# Editing an antibody Fv against a DUF7668 domain-containing protein

The target is a DUF7668 domain-containing protein from the Microgenomates group.

Target sequence (residues cited without a prefix): MDNQTFEQIKKATREVEIALVNGDYISVDSSARKSRLTGEEIKNAIDKYGGKLSLSPESTYNNIYTIEIENSNPKAWAVDLDLWTNGKLSDLTAQLTVVAEERGFIGLIDDIHVL

Starting Fv (heavy chain H: and light chain L:, each numbered sequentially): VH: QVQLQESGPGLVKPSETLSLTCTVSGGSISDSNYTWGWIRQPPGKGLEWIGSIDFRDITFYNPSLKSRVTISVDTSKNQFSLKMNSMTAADTAVYYCARRFDGPSESIDEPRPYHLDYWGQGTLVTVSS VL: QSALTQPPSVSGAPGQRVAISCTGSSANVRGGYRFHWYQQLPRTAPKLLIYGANKRASGVPDRFSGSQSGTSASLVITGLQPEDEADYFCQSYINGRFIQVFGTGTKVTVL

Modelled complex:
Amino acid sequence: MDNQTFEQIKKATREVEIALVNGDYISVDSSARKSRLTGEEIKNAIDKYGGKLSLSPESTYNNIYTIEIENSNPKAWAVDLDLWTNGKLSDLTAQLTVVAEERGFIGLIDDIHVL
Amino acid sequence: QVQLQESGPGLVKPSETLSLTCTVSGGSISDSNYTWGWIRQPPGKGLEWIGSIDFRDITFYNPSLKSRVTISVDTSKNQFSLKMNSMTAADTAVYYCARRFDGPSESIDEPRPYHLDYWGQGTLVTVSS
Amino acid sequence: QSALTQPPSVSGAPGQRVAISCTGSSANVRGGYRFHWYQQLPRTAPKLLIYGANKRASGVPDRFSGSQSGTSASLVITGLQPEDEADYFCQSYINGRFIQVFGTGTKVTVL
């Protein structure tokens, strides 16, 4: 995977992380393509887990799990983002599909669960 | 009581294109909890996934079938379809459509299961000169 | 294209216990994904039997159970009955939830 594509995937993923940390679950739900979870489902999953989401260190993105979905249309990647709570790595994971659109890459949340 | 039913020709000539349709009843093909797929089984052999389409119209295909396969949805008819070009005798099989459940698991401690909860009865497609 | 490995056949007398293994690789469990099992009675479509490693689908008798440890799963049938004679397939994914793979299949024969 070339560096430009990976940087766009990281940017889209980071935008999702920031929205989750800020409690902005509605903006994640209202993207141009729908996430699999609604903003209320996202909020409920995080509330049931407990603790407070906090931003991951930038080094997290150096090793972020990213796999191109072969023969997808549009082009898409599976991304697993391990979430941080109370300033520490948690076992809560957000699973995303990142989709290449004309206006930029979009991160869609498919699941939030404990590993 | 969701039901899936395959329809299309049972006989295809070599090099021609297979077209199959799966009609869904008792549920909506646009439901965000499901992905819709095609699987085939050559006589006496195992199951091979062909491809799938999700509620966002994102398609995924078996890499071994490359660009021979196109899957599409017609929401007005509650149907999804398979086209497979350049058919050969090796493509003779029973073709199934199936529904995958993409909805939440019972617990936050588990990933979504992504299991095939309903299958059509299958249709035999023979490729013969 | 990486099929999950199953024994080609197992057999048992009525009332006995049989077990079917399903072996994959780390790629099949990435993201915490679990294996599923389907029963295919003669000349019929497959139907869901066990999902999420160990959960029975609706209407499946409790003599069917599943388990999974790492990249290996097992389907166990206790109290084997003549109607259990079928082909059994496990199923998972490669590197996520998109590319589906099936096991090679196991024929269960009731003696």

All structures and binding effects described here come from computation rather than measurement.

## Trial 1: H:E110Y

H:E110, in CDR-H3, only grazes the target's H113. With tyrosine in its place, the design ranks about level with the starting Fv, which remains the parent, the design on which edits are made. The ring is just as loosely engaged, although L:Y33 now meets Q95. This position probably lies too far out for its chemistry to matter much.

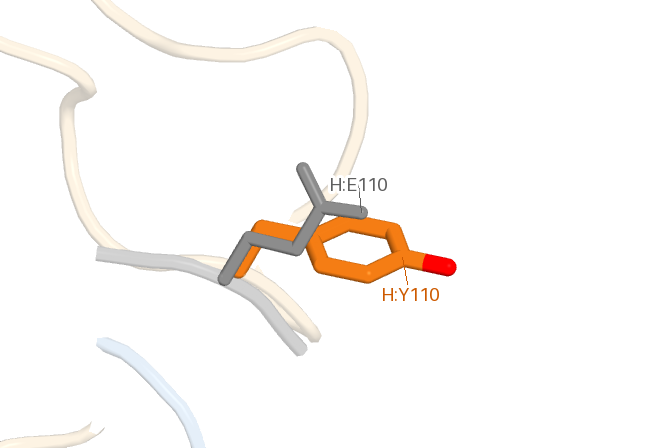
H:E110Y, with the old side chain gray and the new one orange; target residues, blue in the close-ups, are here too distant to be drawn. Each close-up shows one of several predicted models, with close polar atoms joined by dashes; the text goes by what most predictions agree on, which may be fewer bonds.

## Trial 2: H:D109A + H:E110L

Two CDR-H3 acids become nonpolar: H:D109, which brushes V114, and H:E110, near H113. Predicted binding is essentially unchanged, and the parent stays. Alanine still skims V114, while leucine makes glancing contact with D111 and H113. Neither charge appears necessary.

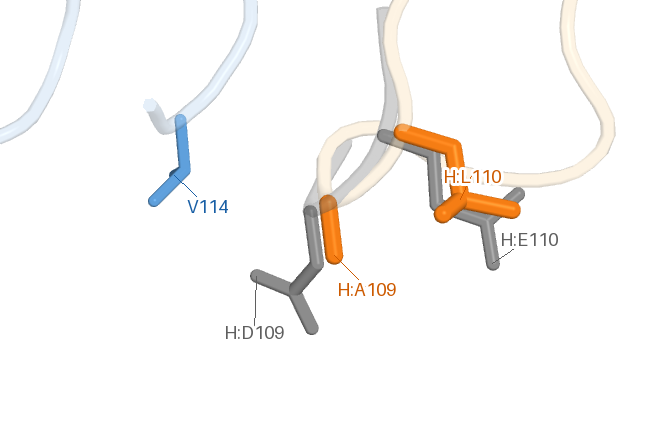
H:D109A + H:E110L beside target V114.

## Trial 3: L:G96L

Leucine replaces a CDR-L3 glycine that has no consistent target contact. The variant ranks alongside the parent and is not kept. Leucine rests against Y65 and A78, while L:R30 gains a hydrogen bond to Y65 and loses its salt bridge to D80. The gains may simply offset the lost ion pair.

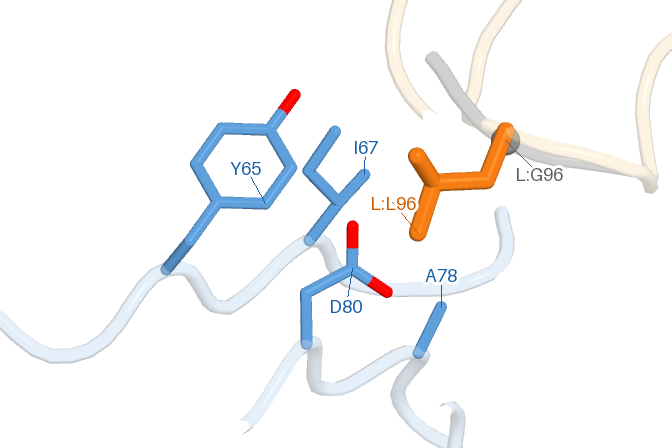
L:G96L with target Y65, I67, A78 and D80.

## Trial 4: L:R30W

L:R30, in CDR-L1, lies against Y65 and forms a salt bridge with D80. Changing it to tryptophan is predicted to weaken binding, so arginine stays. The indole only skirts Y65, I67 and D80. It cannot pair with a carboxylate as arginine does, and apparently finds no snug fit in compensation.

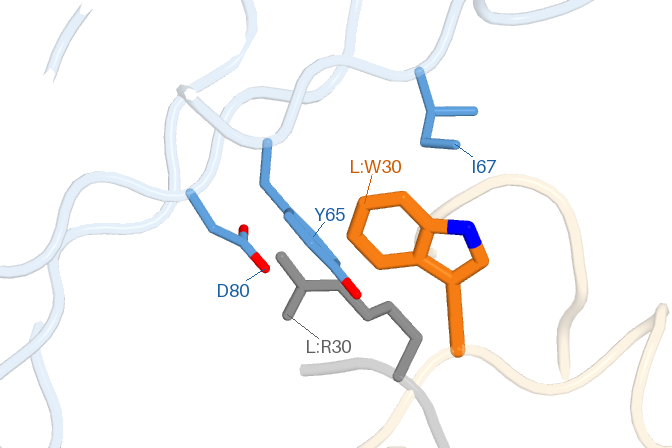
L:R30W with target Y65, I67 and D80.

## Trial 5: H:R112K + L:G96A

Lysine replaces H:R112 in CDR-H3, and alanine replaces the unengaged L:G96. The arginine contacts L37 and D111, forms a salt bridge with D111, and hydrogen-bonds to the D110 backbone and, through its own backbone, to D111. The double variant ranks higher and becomes the parent.

Lysine preserves the hydrogen bonds and the packing against D111, but gives up L37 and the salt bridge. Alanine just reaches A78, and L:N95 leaves I67. These contacts do not explain the improvement, and neither edit can be credited alone.

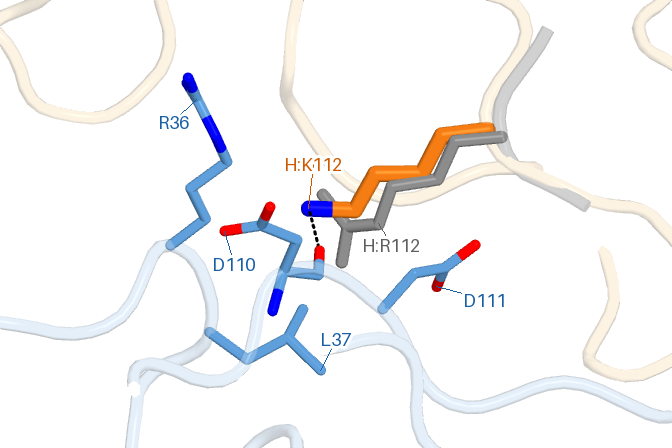
H:R112K with target R36, L37, D110 and D111.

## Trial 6: L:R30L

Leucine takes the place of L:R30, which in this parent lies against Y65 and D80 and forms salt bridges with D80 and D82. The result is expected to be a weaker binder and is set aside. Leucine holds no lasting contact with the target. As with tryptophan, hydrophobic surface seems a poor substitute for a long, positive side chain at this acidic patch.

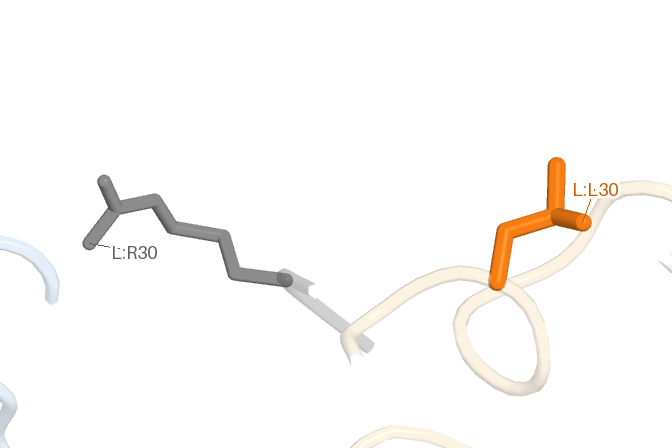
L:R30L, with the parent overlaid on the new pose and no target residue near enough to draw.

## Trial 7: H:S32R

H:S32, in CDR-H1, makes no persistent contact with the target. Arginine here is predicted to strengthen binding, and the edit joins the parent.

The new residue forms a salt bridge with D29, lies along K34, R36 and T38, and hydrogen-bonds to the backbones of S35 and L37. Its own backbone and that of H:Y34 also bond to R36. Arginine's reach and multiple hydrogen-bond donors probably suit this target loop well enough to outweigh the nearby positive charge of K34.

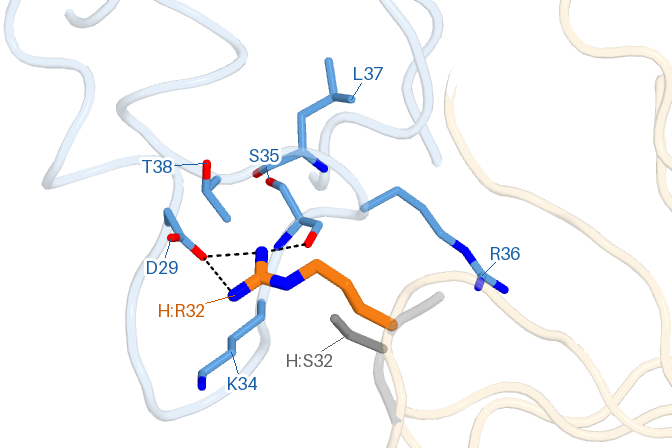
H:S32R with target D29, K34, S35, R36, L37 and T38.

## Trial 8: H:Y34F + H:F60W

These edits remove the hydroxyl of H:Y34 in CDR-H1, whose backbone bonds to R36, and enlarge H:F60 in CDR-H2, which sits on I69 and S72. The ranking hardly moves, and the parent stands. Both new residues retain those contacts, as is reasonable for a main-chain bond and an aromatic swap. Elsewhere, H:I58 leaves P74 and L:N95 loses its bond to the E70 backbone, with no evident net cost.

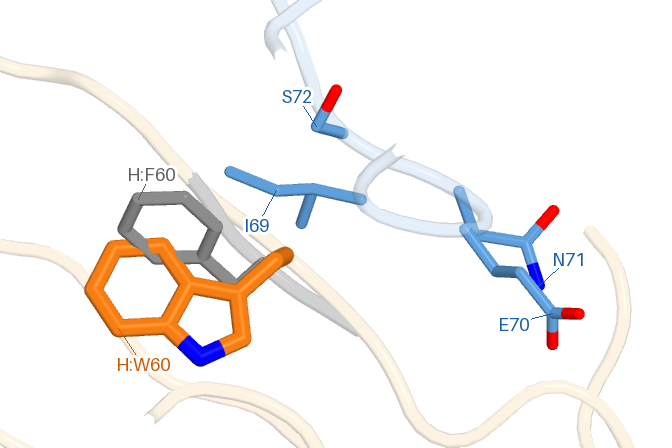
H:F60W with target I69, E70, N71 and S72.

## Trial 9: L:I99L

L:I99, a CDR-L3 residue in marginal contact with E70, becomes its isomer leucine. The variant is expected to bind about as well as the parent and is not adopted. Leucine sits more closely against E70, but a nonpolar contact with a charged loop residue is probably worth little.

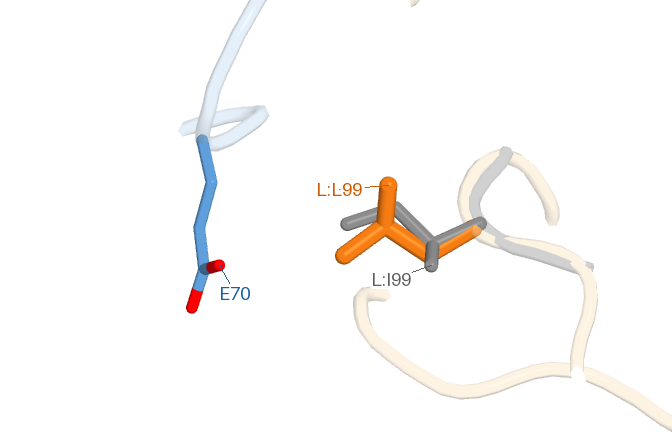
L:I99L beside target E70.

## Trial 10: H:F60I

Isoleucine replaces the H:F60 ring that covers I69 and S72. No clear change in binding is predicted, so the parent stays. Isoleucine keeps only I69. H:Y61 trades packing against N71 for a further hydrogen bond to it, L:F98 gains A78, and H:I58 loses P74. Phenylalanine, tryptophan and isoleucine all reach I69, suggesting that hydrophobic character matters more here than exact shape.

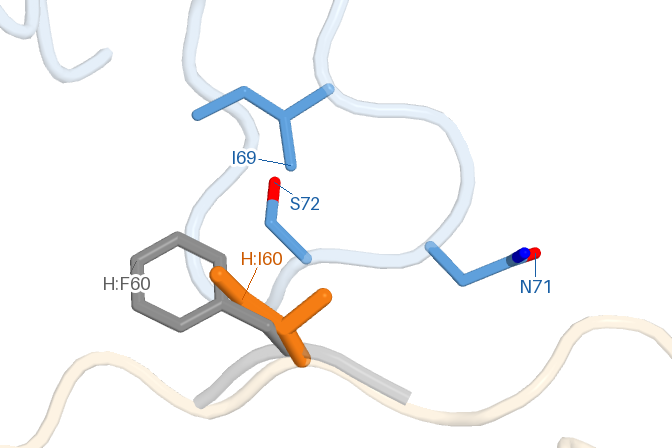
H:F60I with target I69, N71 and S72.

## Trial 11: H:N33S

H:N33, in CDR-H1, lightly touches R36. Shortening it to serine leaves the ranking about the same and the parent in place. Serine is equally peripheral, so neither side chain seems to contribute much to holding R36.

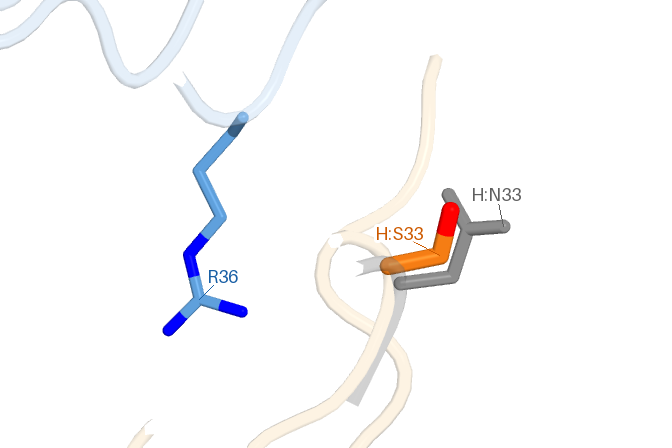
H:N33S beside target R36.

## Trial 12: H:Y61Q

Glutamine replaces H:Y61 in CDR-H2, which leans on N71 and shares a main-chain hydrogen bond with it. This design ranks level with the parent and is not carried forward. The packing disappears while the hydrogen bond survives, which suggests that the ring is dispensable.

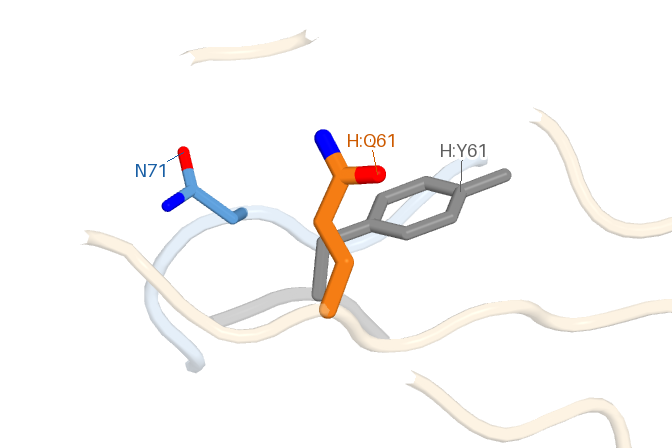
H:Y61Q beside target N71.

## Trial 13: H:I58V + L:G31Y

H:I58, against P74 in CDR-H2, shrinks to valine, while L:G31, a CDR-L1 residue that grazes L115, grows to tyrosine. Together the edits are predicted to weaken binding, and both are dropped.

Valine still meets P74, and tyrosine lies against Y65 and D80, hydrogen-bonding to the latter. Further contacts appear with H113, Y65 and I69, so the contacts do not account for the decline. Replacing glycine may strain the loop beside L:R30, but the trial does not separate the edits.

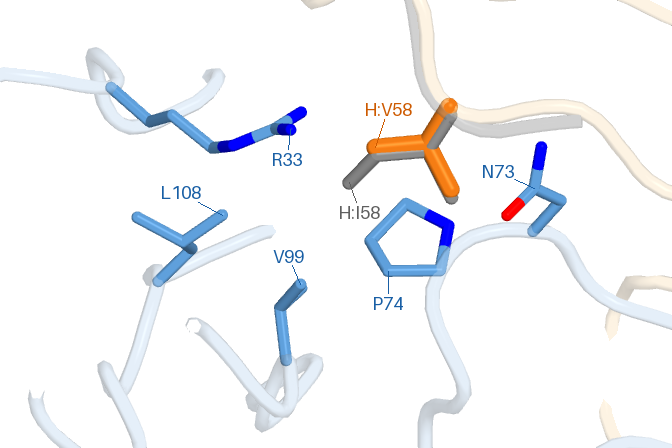
H:I58V with target R33, N73, P74, V99 and L108.

## Trial 14: H:F55Y + L:R30Q

H:F55, in CDR-H2, rests on K34 and R36 and acquires a hydroxyl. L:R30, which contacts Y65 and L115 and pairs with D80 and D82, becomes glutamine. The variant ranks lower, leaving the parent unchanged.

Tyrosine stays against R36 and bonds to the K34 and S35 backbones, while H:R32 shifts its salt bridge from D29 to E41. Glutamine merely brushes Y65 and I67. Loss of the L:R30 salt bridges is a likely cause, in keeping with the tryptophan and leucine variants, though H:F55Y may also contribute.

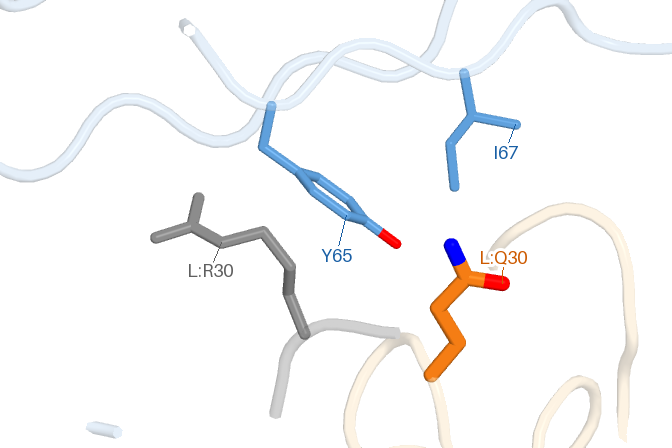
L:R30Q with target Y65 and I67, the parent overlaid on the new pose.

## Trial 15: H:I108W + H:K112R

In CDR-H3, tryptophan replaces H:I108, which nestles against A45, Y49 and V114 and shares a main-chain bond with V114. H:K112, touching D111 and bonded to the D110 backbone, reverts to arginine. Expected binding is about the same, and the parent is retained.

Tryptophan keeps only the packing against V114. Arginine regains L37 and the D111 salt bridge but lacks the D110 bond, and H:Y34 and H:T35 lose their bonds to R36. Gains and losses may cancel, although the effect of each edit is unresolved.

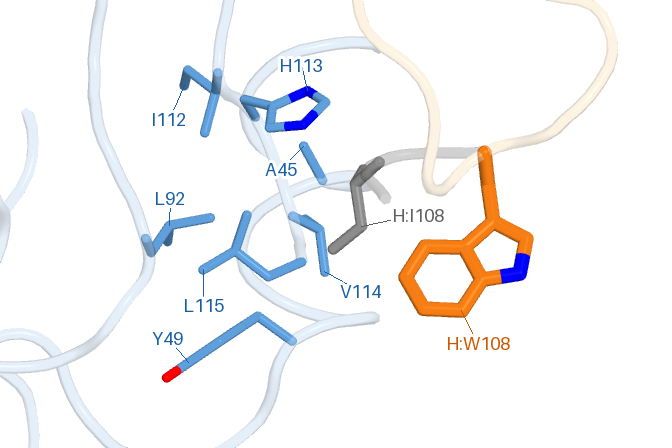
H:I108W with target A45, Y49, L92 and I112 through L115.

## Trial 16: L:N95R

L:N95, in CDR-L3, hydrogen-bonds to the backbones of E68 and E70. With arginine here, the design is expected to be a far weaker binder and is discarded.

Arginine takes different partners: salt bridges to D80 and D110, bonds to the V79 and L96 backbones, and packing against Q95. Some packing is gained elsewhere, but H:R32 and H:Y34 lose backbone bonds to R36, and H:T59 loses a bond to N73. Accommodating the long side chain may shift the Fv, and it may also compete for acids already paired with L:R30, L:R97 and H:R56.

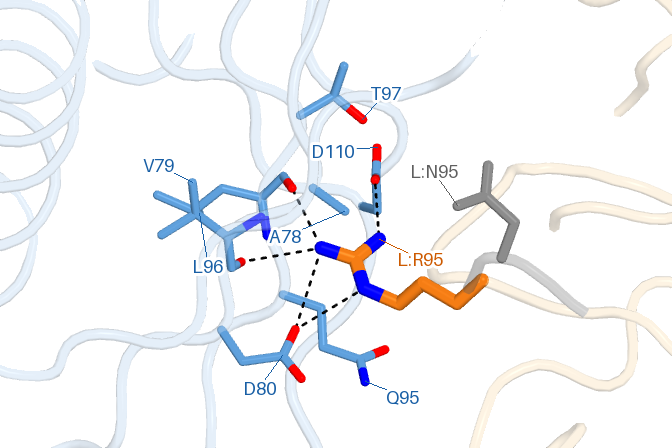
L:N95R with target A78, V79, D80, Q95, L96, T97 and D110, the parent overlaid on the new pose.

## Trial 17: H:R32Q

Glutamine replaces H:R32, which pairs with D29 and runs along the target loop from K34 to T38. The edit is predicted to weaken binding, and arginine is kept. Glutamine makes only a hydrogen bond to the R36 backbone, and H:Y34 loses its bond to R36. Since serine also ranks below arginine, polarity alone seems insufficient without the added length and charge.

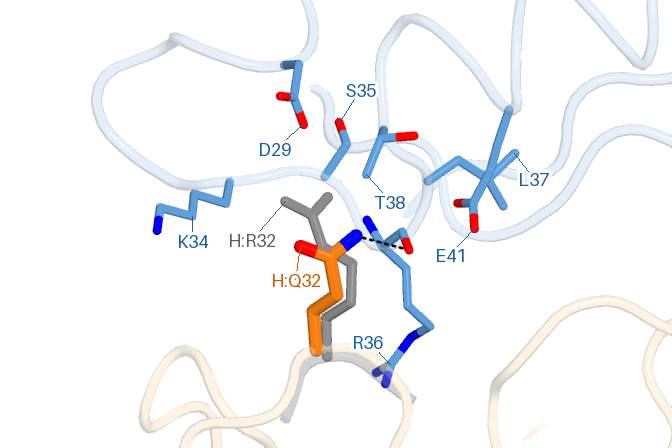
H:R32Q with target D29, K34 through T38, and E41.

## The final design

The best design carries H:S32R + H:R112K + L:G96A. It ranks far higher than the starting Fv, and its interface is predicted with confidence.

Final sequence: VH: QVQLQESGPGLVKPSETLSLTCTVSGGSISDRNYTWGWIRQPPGKGLEWIGSIDFRDITFYNPSLKSRVTISVDTSKNQFSLKMNSMTAADTAVYYCARRFDGPSESIDEPKPYHLDYWGQGTLVTVSS VL: QSALTQPPSVSGAPGQRVAISCTGSSANVRGGYRFHWYQQLPRTAPKLLIYGANKRASGVPDRFSGSQSGTSASLVITGLQPEDEADYFCQSYINARFIQVFGTGTKVTVL

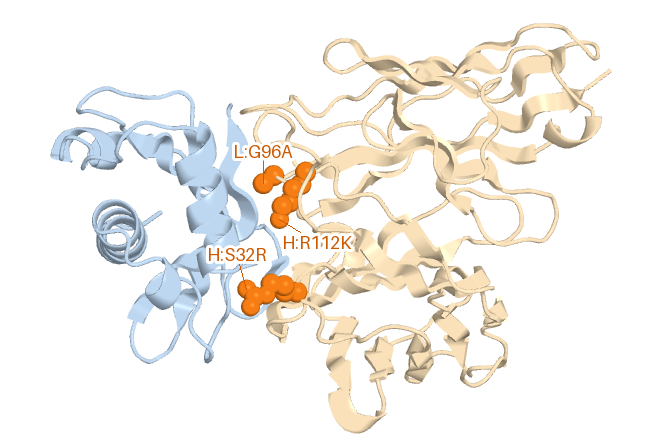
The final complex, with the target pale blue, the binder pale orange and side chains that differ from the start as orange spheres.

## What this target wants from a binder

The predictions most clearly favor arginine at two positions. H:R32 reaches D29 and the backbone of the K34 to T38 loop, while L:R30 pairs with D80 and D82 beside Y65. Every design with a neutral residue at either position ranks below its arginine counterpart. They also favor H:K112 with L:A96, although only as a pair, and the small, polar L:N95 over arginine.

Around these positions, the modelled interface is charge-complementary: H:D54 and H:D102 pair with R36, and H:R56 and L:R97 with D110. No trial tests those residues. Nonpolar side chains cover the rest, with H:F60 and L:F98 on I69 and H:I108 on A45, Y49 and V114. H:F60 tolerates other hydrophobic shapes, and the changes tried at H:N33, H:Y61, H:D109, H:E110 and L:I99 make little predicted difference.

The predictions argue against removing either key arginine, combining H:I58V with L:G31Y, and above all placing arginine at L:N95. Positive charge appears to help where it fits the existing pose, and added contacts alone do not make a design rank higher.